# Editing a nanobody against an EfeO-type cupredoxin-like protein

The starting design is a 116-residue nanobody that rests its CDR loops and part of its framework against a loop-rich surface of the target, an EfeO-type cupredoxin-like domain-containing protein from Gammaproteobacteria.

Starting design: EVKLVESGGGLVQPGGSLRLSCAASGSISSFILMGWYRQTPGKQRDLVADISSGGVTKYGDSVKGRFTISRDNTKNTVYLQMNSLKPEDTAVYYCYGVSWDMKLYWGQGTQVTVSS

Target: MGLIAGLSLGLSFPLHADNLPGFSLTAKDGRFLPEQIDIPAGQKVRLVVKNEGPGPEEFESSALNREKVILPGKSAEIFIGPLKPGTYDFYGEFHPQTARGRIVAR

In silico complex, binder last:
Amino acid sequence: MGLIAGLSLGLSFPLHADNLPGFSLTAKDGRFLPEQIDIPAGQKVRLVVKNEGPGPEEFESSALNREKVILPGKSAEIFIGPLKPGTYDFYGEFHPQTARGRIVAR
Amino acid sequence: EVKLVESGGGLVQPGGSLRLSCAASGSISSFILMGWYRQTPGKQRDLVADISSGGVTKYGDSVKGRFTISRDNTKNTVYLQMNSLKPEDTAVYYCYGVSWDMKLYWGQGTQVTVSS
Repeated sequence: MGLIAGLSLGLSFPLHADNLPGFSLTAKDGRFLPEQIDIPAGQKVRLVVKNEGPGPEEFESSALNREKVILPGKSAEIFIGPLKPGTYDFYGEFHPQTARGRIVAR
Repeated sequence: EVKLVESGGGLVQPGGSLRLSCAASGSISSFILMGWYRQTPGKQRDLVADISSGGVTKYGDSVKGRFTISRDNTKNTVYLQMNSLKPEDTAVYYCYGVSWDMKLYWGQGTQVTVSS
């Protein structure tokens, strides 16, 4: 008695894809808001930086080894990690005294 | 290496005029945006004006109507005509450019002093 092989194509269930956790940062009034972002350590994350200011801004972090120019009215995605637990400072190259913040990985 | 070099700064009386220029030198890349920020001692840098490769301008509120920005794309040069200068315009003026590959360049700055 022969086996009948069923040719059912696998259904494309929506997987619980390991979607990257997403975080938001806004450049406005010469500042980054919020000034602190908490992220999970050991996991890659997506940071979306939106520039609401009248001129360009650059997200700058030597601790994260990231730099990204964001034109006025635009957004940029910055992928971070996996990071060890710790604090990772960043600043805005166009407003280095006021546009400052930190990412805390825990 | 690309360098931005400012010129045209100096000392001027209130109500006077100055014209700044900023030219790119070295291996030339096109800029999608060129402009000026200024640094007053003890304050953050503020946008003065910038201009896109397509000629779209933006001005800081404190200079609108008094300053005019223009550019010559064939020379990678930006100009700032500063009229009706006030003591509050005293600052170091920094040229900047954003290239098409989204890299940022700064000039070394030129001092403008408006002294009554």

Numbering runs sequentially along each chain, without an antibody scheme. Binder Tyr37 and Trp106 in the framework join Tyr96 and Leu104 in CDR3 around target Phe94. Binder Val98 and Met102 cover target Val69, while binder Leu33, Leu47 and Lys58 meet the target loop carrying Pro54 and Pro56.

All structures and binding outcomes here are computed, and would take experiments to confirm.

## p.Tyr96Arg

Would p.Tyr96Arg make binding worse or better?

Prediction: Worse. Binder Tyr96 lies against target Pro56 and Phe94, whereas the arginine candidate cannot be placed reliably. A charged group probably suits these nonpolar rings poorly. The starting design remains the baseline, the best design so far, on which each candidate is built.

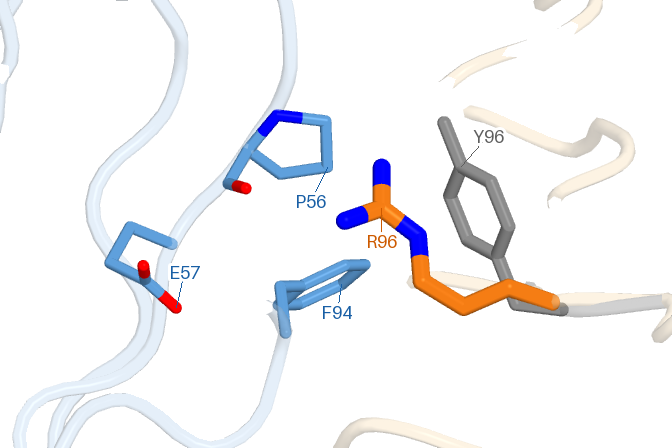
The p.Tyr96Arg edit is overlaid on the baseline pose, with the old side chain gray, the new one orange and target Pro56, Glu57 and Phe94 blue. Each close-up shows one of several predicted models, with close polar atoms joined by dashes; the description keeps to bonds found in a majority of the models.

## p.Leu104Gln

Should you prioritize p.Leu104Gln when choosing binders to make?

Prediction: No; expected binding falls. Binder Leu104 touches target Glu58, Glu93 and Phe94, and with glutamine the pose becomes uncertain. Despite the nearby acids, nonpolar contact with the phenyl ring may be what matters. Leucine stays.

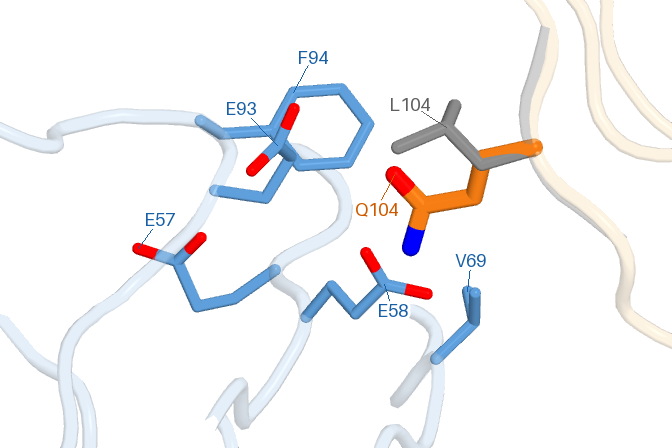
The p.Leu104Gln edit is overlaid on the baseline pose beside target Glu58, Glu93 and Phe94.

## p.Met102Trp

Your budget covers only improvements in binding. Does p.Met102Trp qualify?

Prediction: It doesn't; modelled binding goes down. Binder Met102 in CDR3 spans target Val69 and Leu71. Tryptophan yields no dependable pose, perhaps because its rigid rings cannot follow this surface as a flexible chain can. Methionine stays.

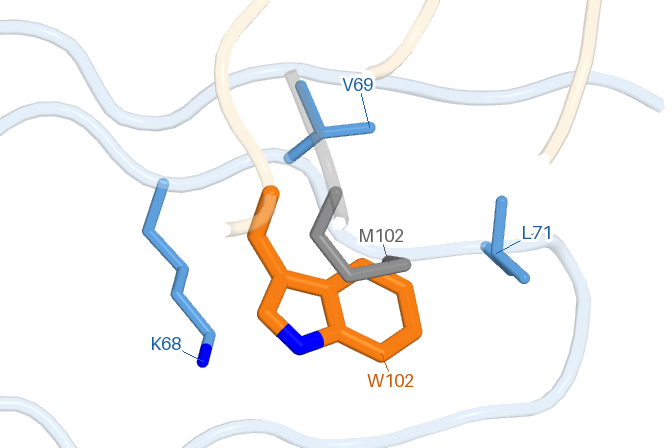
The p.Met102Trp edit appears with target Lys68, Val69 and Leu71.

## p.Leu104Pro

Hypothetically, would p.Leu104Pro weaken binding or strengthen it?

Prediction: Neither. Binder Pro104 keeps target Glu58 and Phe94 and trades Glu93 for Val69, while binder Met102 gains a backbone-to-backbone hydrogen bond with target Val69. A compact nonpolar ring seems an adequate substitute, but the baseline keeps leucine.

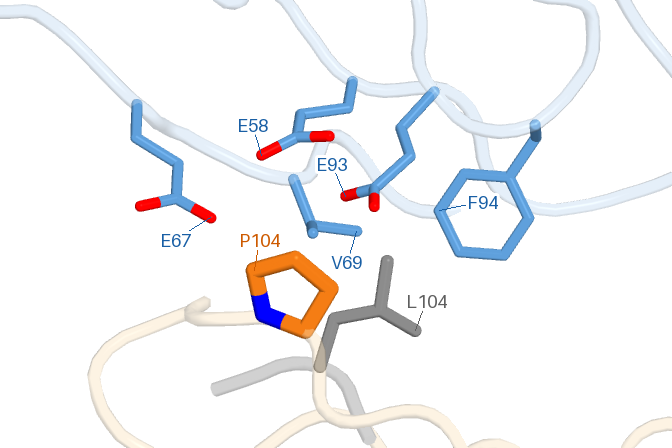
The p.Leu104Pro edit appears with target Glu58, Val69, Glu93 and Phe94.

## p.Leu104Tyr

Does p.Leu104Tyr deserve priority?

Prediction: No; computed binding falls. Leucine's fit against target Glu58, Glu93 and Phe94 gives way to an uncertain pose. Since proline is tolerated and glutamine is not, tyrosine may be too large, too polar or both. The baseline stands.

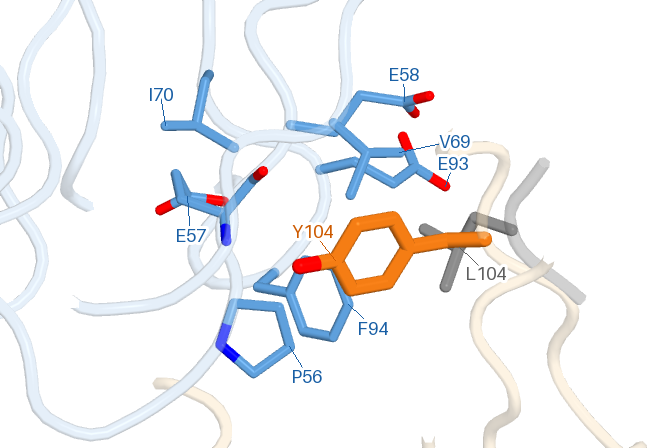
The p.Leu104Tyr edit is overlaid on the baseline pose near target Glu58, Val69, Glu93 and Phe94.

## p.Ile32Val/p.Val98Ala

If you can fund only stronger binders, does p.Ile32Val/p.Val98Ala qualify?

Prediction: It doesn't; expected binding drops. Binder Ile32 in CDR1 only grazes target Leu71, and binder Val98 in CDR3 rests on target Val69. Shortening both leaves no convincing placement. Lost nonpolar contact is a plausible cause, though neither edit can be singled out. Both are dropped.

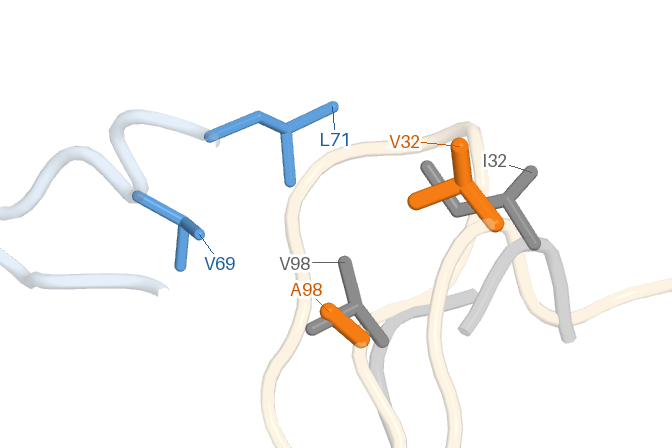
The p.Ile32Val/p.Val98Ala edits appear with target Val69 and Leu71.

## p.Tyr96Phe

Would p.Tyr96Phe hurt binding or help it?

Prediction: Neither. Binder Phe96 meets target Pro56 and Phe94 as tyrosine does, suggesting that the hydroxyl is dispensable. Binder Gln44 gains contact with target His95, and binder Met102 exchanges its packing against target Val69 for a hydrogen bond between their backbones. The baseline is unchanged.

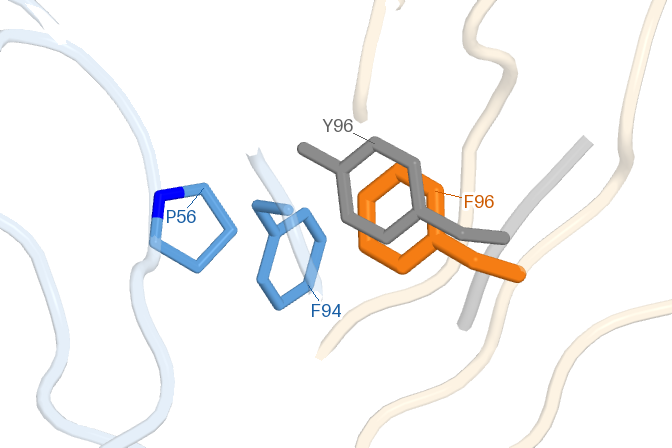
The p.Tyr96Phe edit appears with target Pro56 and Phe94.

## p.Val98Gln

Should p.Val98Gln move up your queue?

Prediction: No; modelled binding falls. Binder Val98 makes a hydrophobic contact with target Val69, and the glutamine candidate has no reliable pose. Burying an amide without hydrogen-bond partners is costly, which may explain the result. Valine stays.

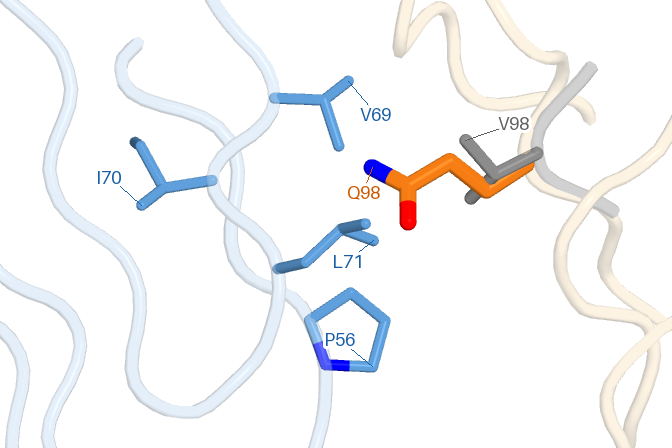
The p.Val98Gln edit is overlaid on the baseline pose beside target Pro56, Val69 and Leu71.

## p.Val98Met

Does p.Val98Met fit a budget reserved for improvements?

Prediction: It doesn't; computed binding goes down. Valine's contact with target Val69 again gives way to an uncertain placement. Methionine is nonpolar but long and unbranched, so shape probably matters as well as hydrophobicity. The edit is set aside.

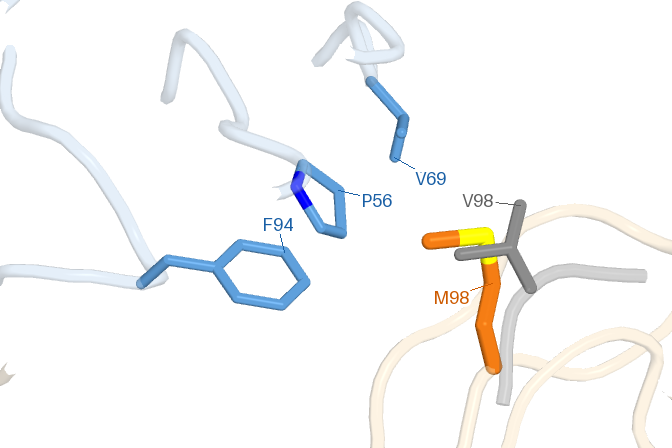
The p.Val98Met edit appears with target Pro56, Val69 and Phe94.

## p.Ile32Thr/p.Leu104Ile

Would p.Ile32Thr/p.Leu104Ile make a worse binder or a better one?

Prediction: Worse. One edit adds a hydroxyl where the binder skims target Leu71; the other moves a side-chain branch beside target Glu58, Glu93 and Phe94. No trustworthy pose emerges to show which matters, and neither is kept.

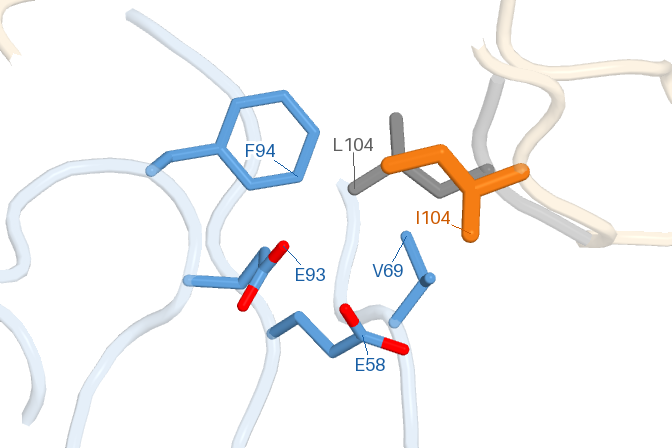
The p.Leu104Ile edit appears with target Glu58, Val69, Glu93 and Phe94.

## p.Met102Leu/p.Leu104Phe

Should you prioritize p.Met102Leu/p.Leu104Phe?

Prediction: No; expected binding falls. In the baseline, binder Met102 covers target Val69 and Leu71, and binder Leu104 adjoins target Phe94. The candidate's placement is unresolved, although both replacements are hydrophobic. Either new shape could be responsible, and the baseline holds.

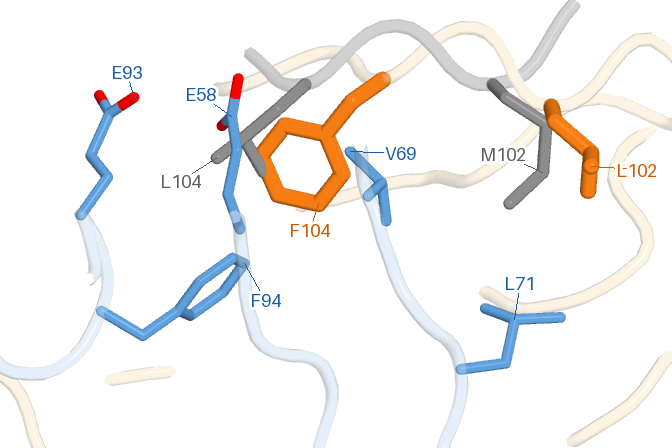
The p.Met102Leu/p.Leu104Phe edits appear with target Glu58, Val69, Leu71, Glu93 and Phe94.

## p.Lys58Phe/p.Val98Ile

With money only for improvements, does p.Lys58Phe/p.Val98Ile qualify?

Prediction: It qualifies; modelled binding goes up. In CDR2, binder Phe58 packs against target Pro54, replacing lysine's hydrogen bond to that residue's backbone. Binder Ile98 keeps target Val69 and also reaches Pro56 and Leu71, while binder Trp106 gains a hydrogen bond to target Glu93.

Aromatic rings often pair well with proline, and isoleucine extends valine while preserving its branch near the backbone. Either could account for the gain. Both edits enter the baseline.

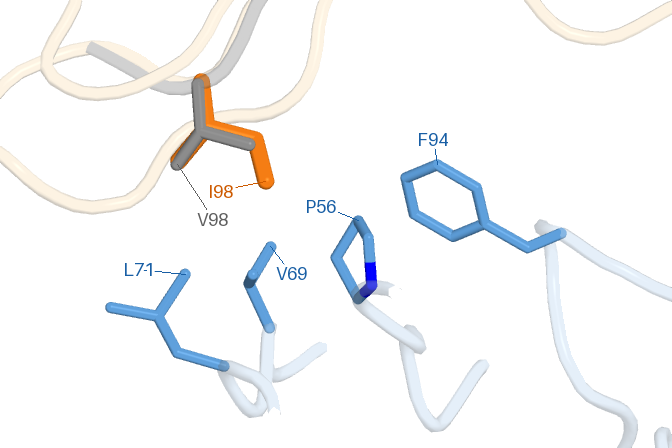
The p.Val98Ile edit appears with target Pro56, Val69, Leu71 and Phe94.

## p.Ile32Leu/p.Leu33Gly

Hypothetically, would p.Ile32Leu/p.Leu33Gly worsen binding or improve it?

Prediction: It worsens it greatly. Binder Ile32 now rests on target Leu71, and binder Leu33 on target Pro56; the candidate has no credible pose. Glycine removes a side chain and may loosen CDR1, but the neighboring edit could contribute too. Neither carries forward.

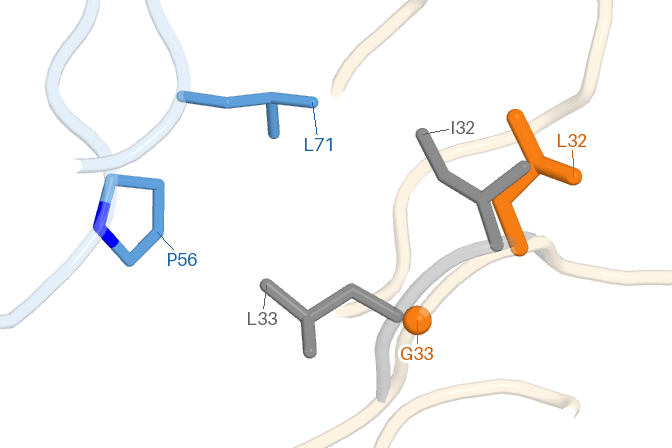
The p.Ile32Leu/p.Leu33Gly edits are overlaid on the baseline pose beside target Pro56 and Leu71.

## p.Asp50Trp

Does p.Asp50Trp deserve priority?

Prediction: Yes; computed binding rises sharply. Binder Asp50 in CDR2 hardly reaches target Pro56. Tryptophan lies against target Pro72 and hydrogen-bonds to the backbone of target Pro54. Elsewhere, binder Arg45 gains a hydrogen bond to the backbone of target Glu93, and binder Leu33 loses target Pro56.

The indole offers both a broad nonpolar face and a hydrogen-bond donor, which probably suits this proline-rich patch. This candidate becomes the baseline.

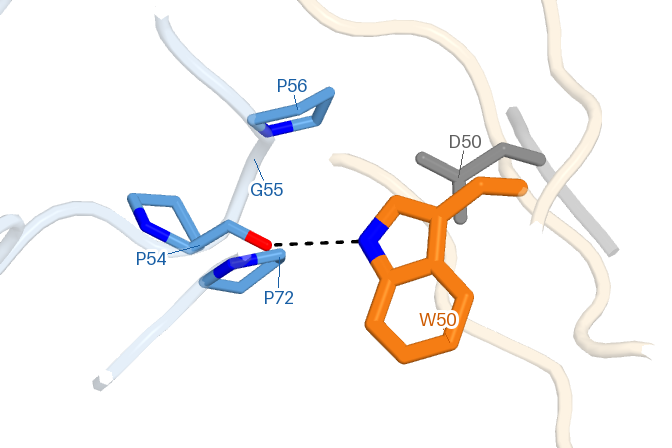
The p.Asp50Trp edit appears with target Pro54, Gly55, Pro56 and Pro72.

## p.Ile98Tyr/p.Leu104Met

If only gains in binding get funded, does p.Ile98Tyr/p.Leu104Met qualify?

Prediction: It doesn't; expected binding drops steeply. Binder Tyr98 keeps target Val69 and Leu71 but loses Pro56, while binder Met104 keeps target Phe94 and trades Glu58 for Val69. Binder Tyr37 also loses target Phe94, and binder Met102 loses target Val69 and Leu71. Together, the longer side chains may displace their neighbors. Both edits are discarded.

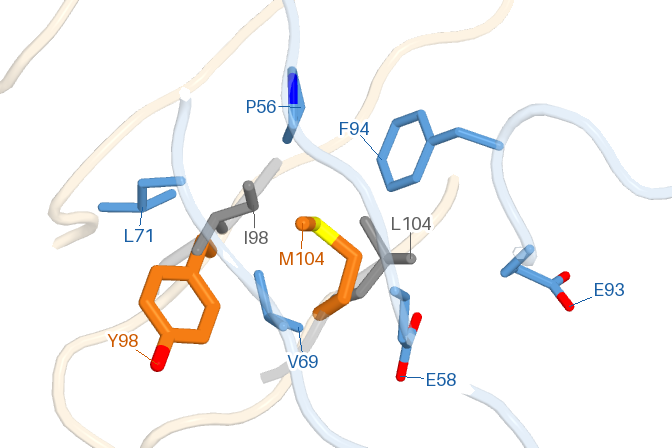
The p.Ile98Tyr/p.Leu104Met edits appear with target Pro56, Glu58, Val69, Leu71 and Phe94.

## p.Trp50Asp/p.Phe58Met

Would p.Trp50Asp/p.Phe58Met leave binding worse or better?

Prediction: Far worse. Binder position 50 loses its hydrogen bond to target Pro54 and its contact with Pro72, and binder Met58 merely brushes Pro54. Binder Leu33 regains target Pro56, but binder Arg45 loses target Glu93 and Pro96. Given the earlier single edit, removing tryptophan likely explains much of the decline; methionine's share is unknown. The baseline keeps both aromatics.

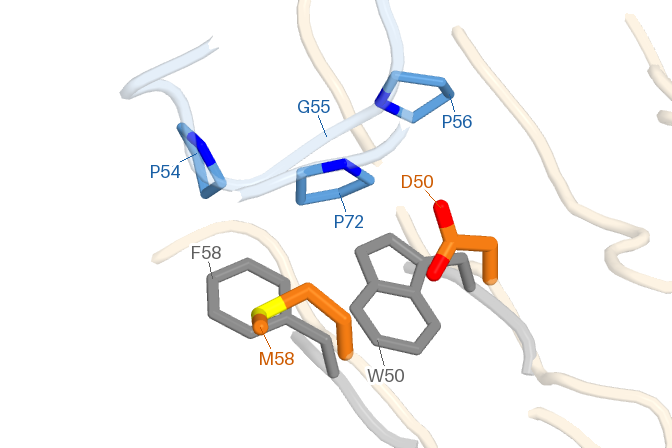
The p.Trp50Asp/p.Phe58Met edits appear with target Pro54, Gly55, Pro56 and Pro72.

## p.Tyr96Met

Should you prioritize p.Tyr96Met?

Prediction: Yes; modelled binding rises. Binder Met96 keeps target Phe94 and releases Pro56, which binder Leu33 picks up again. Binder Gln44 exchanges packing against target Thr98 for contact with His95 and a hydrogen bond to the Gln97 backbone, while binder Arg45 loses target Glu93 and Pro96. These mixed changes do not clearly explain the gain, though a flexible nonpolar chain may let the surfaces settle together. The edit is kept.

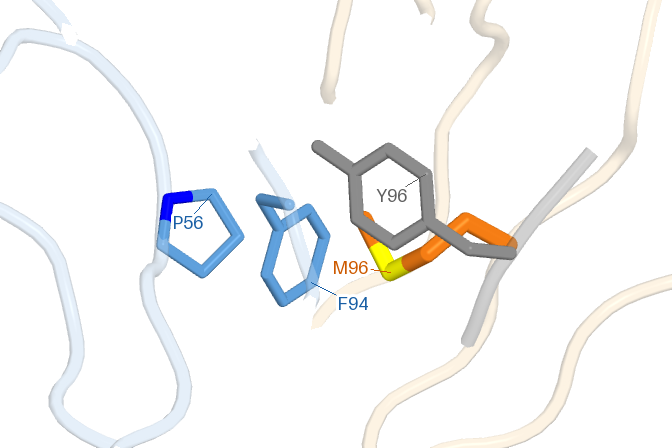
The p.Tyr96Met edit appears with target Pro56 and Phe94.

## The resulting design

The best design combines p.Asp50Trp/p.Lys58Phe/p.Tyr96Met/p.Val98Ile. It is predicted to bind far better than the start, with a confidently modelled interface.

Final sequence: EVKLVESGGGLVQPGGSLRLSCAASGSISSFILMGWYRQTPGKQRDLVAWISSGGVTFYGDSVKGRFTISRDNTKNTVYLQMNSLKPEDTAVYYCMGISWDMKLYWGQGTQVTVSS

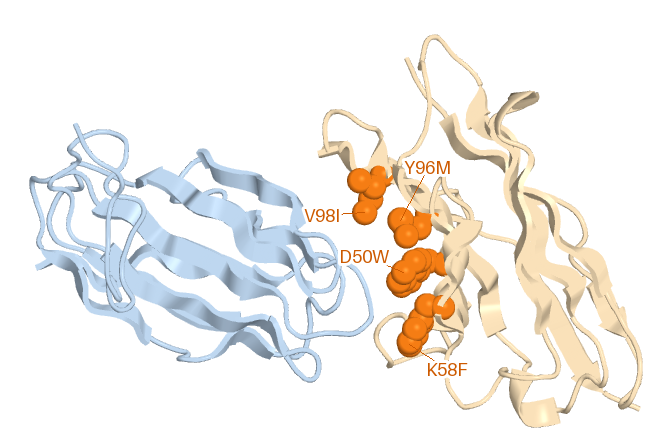
The whole final complex shows the target in pale blue and the binder in pale orange, with side chains that differ from the start as orange spheres.

## What this target wants from a binder

The predictions favor closely fitted, largely nonpolar side chains on three patches. At target Pro54 and Pro72, they favor binder Trp50, the largest gain from a single edit, alongside Phe58. At target Pro56, Val69 and Leu71, they favor the binder's branched Ile98 and flexible Met102, supported by Ile32 and Leu33. Binder Phe58 and Ile98 arrive together, so their separate value is unknown.

Around target Phe94, they favor methionine at binder position 96 over an aromatic ring, and leucine or proline at 104, with binder Tyr37 and Trp106 completing the cluster. Binder Gln44 and Trp106 add hydrogen bonds to the same target loop, although neither is tested by an edit.

In the binder, the predictions argue against arginine at 96, glutamine at 98 or 104, methionine at 98, bulky rings at 98, 102 or 104, and glycine at 33. Some of that evidence, including all of it for glycine at 33 and a ring at 98, comes from paired edits. Hydrophobicity alone appears insufficient: each side chain also needs the length and branching to fit its patch.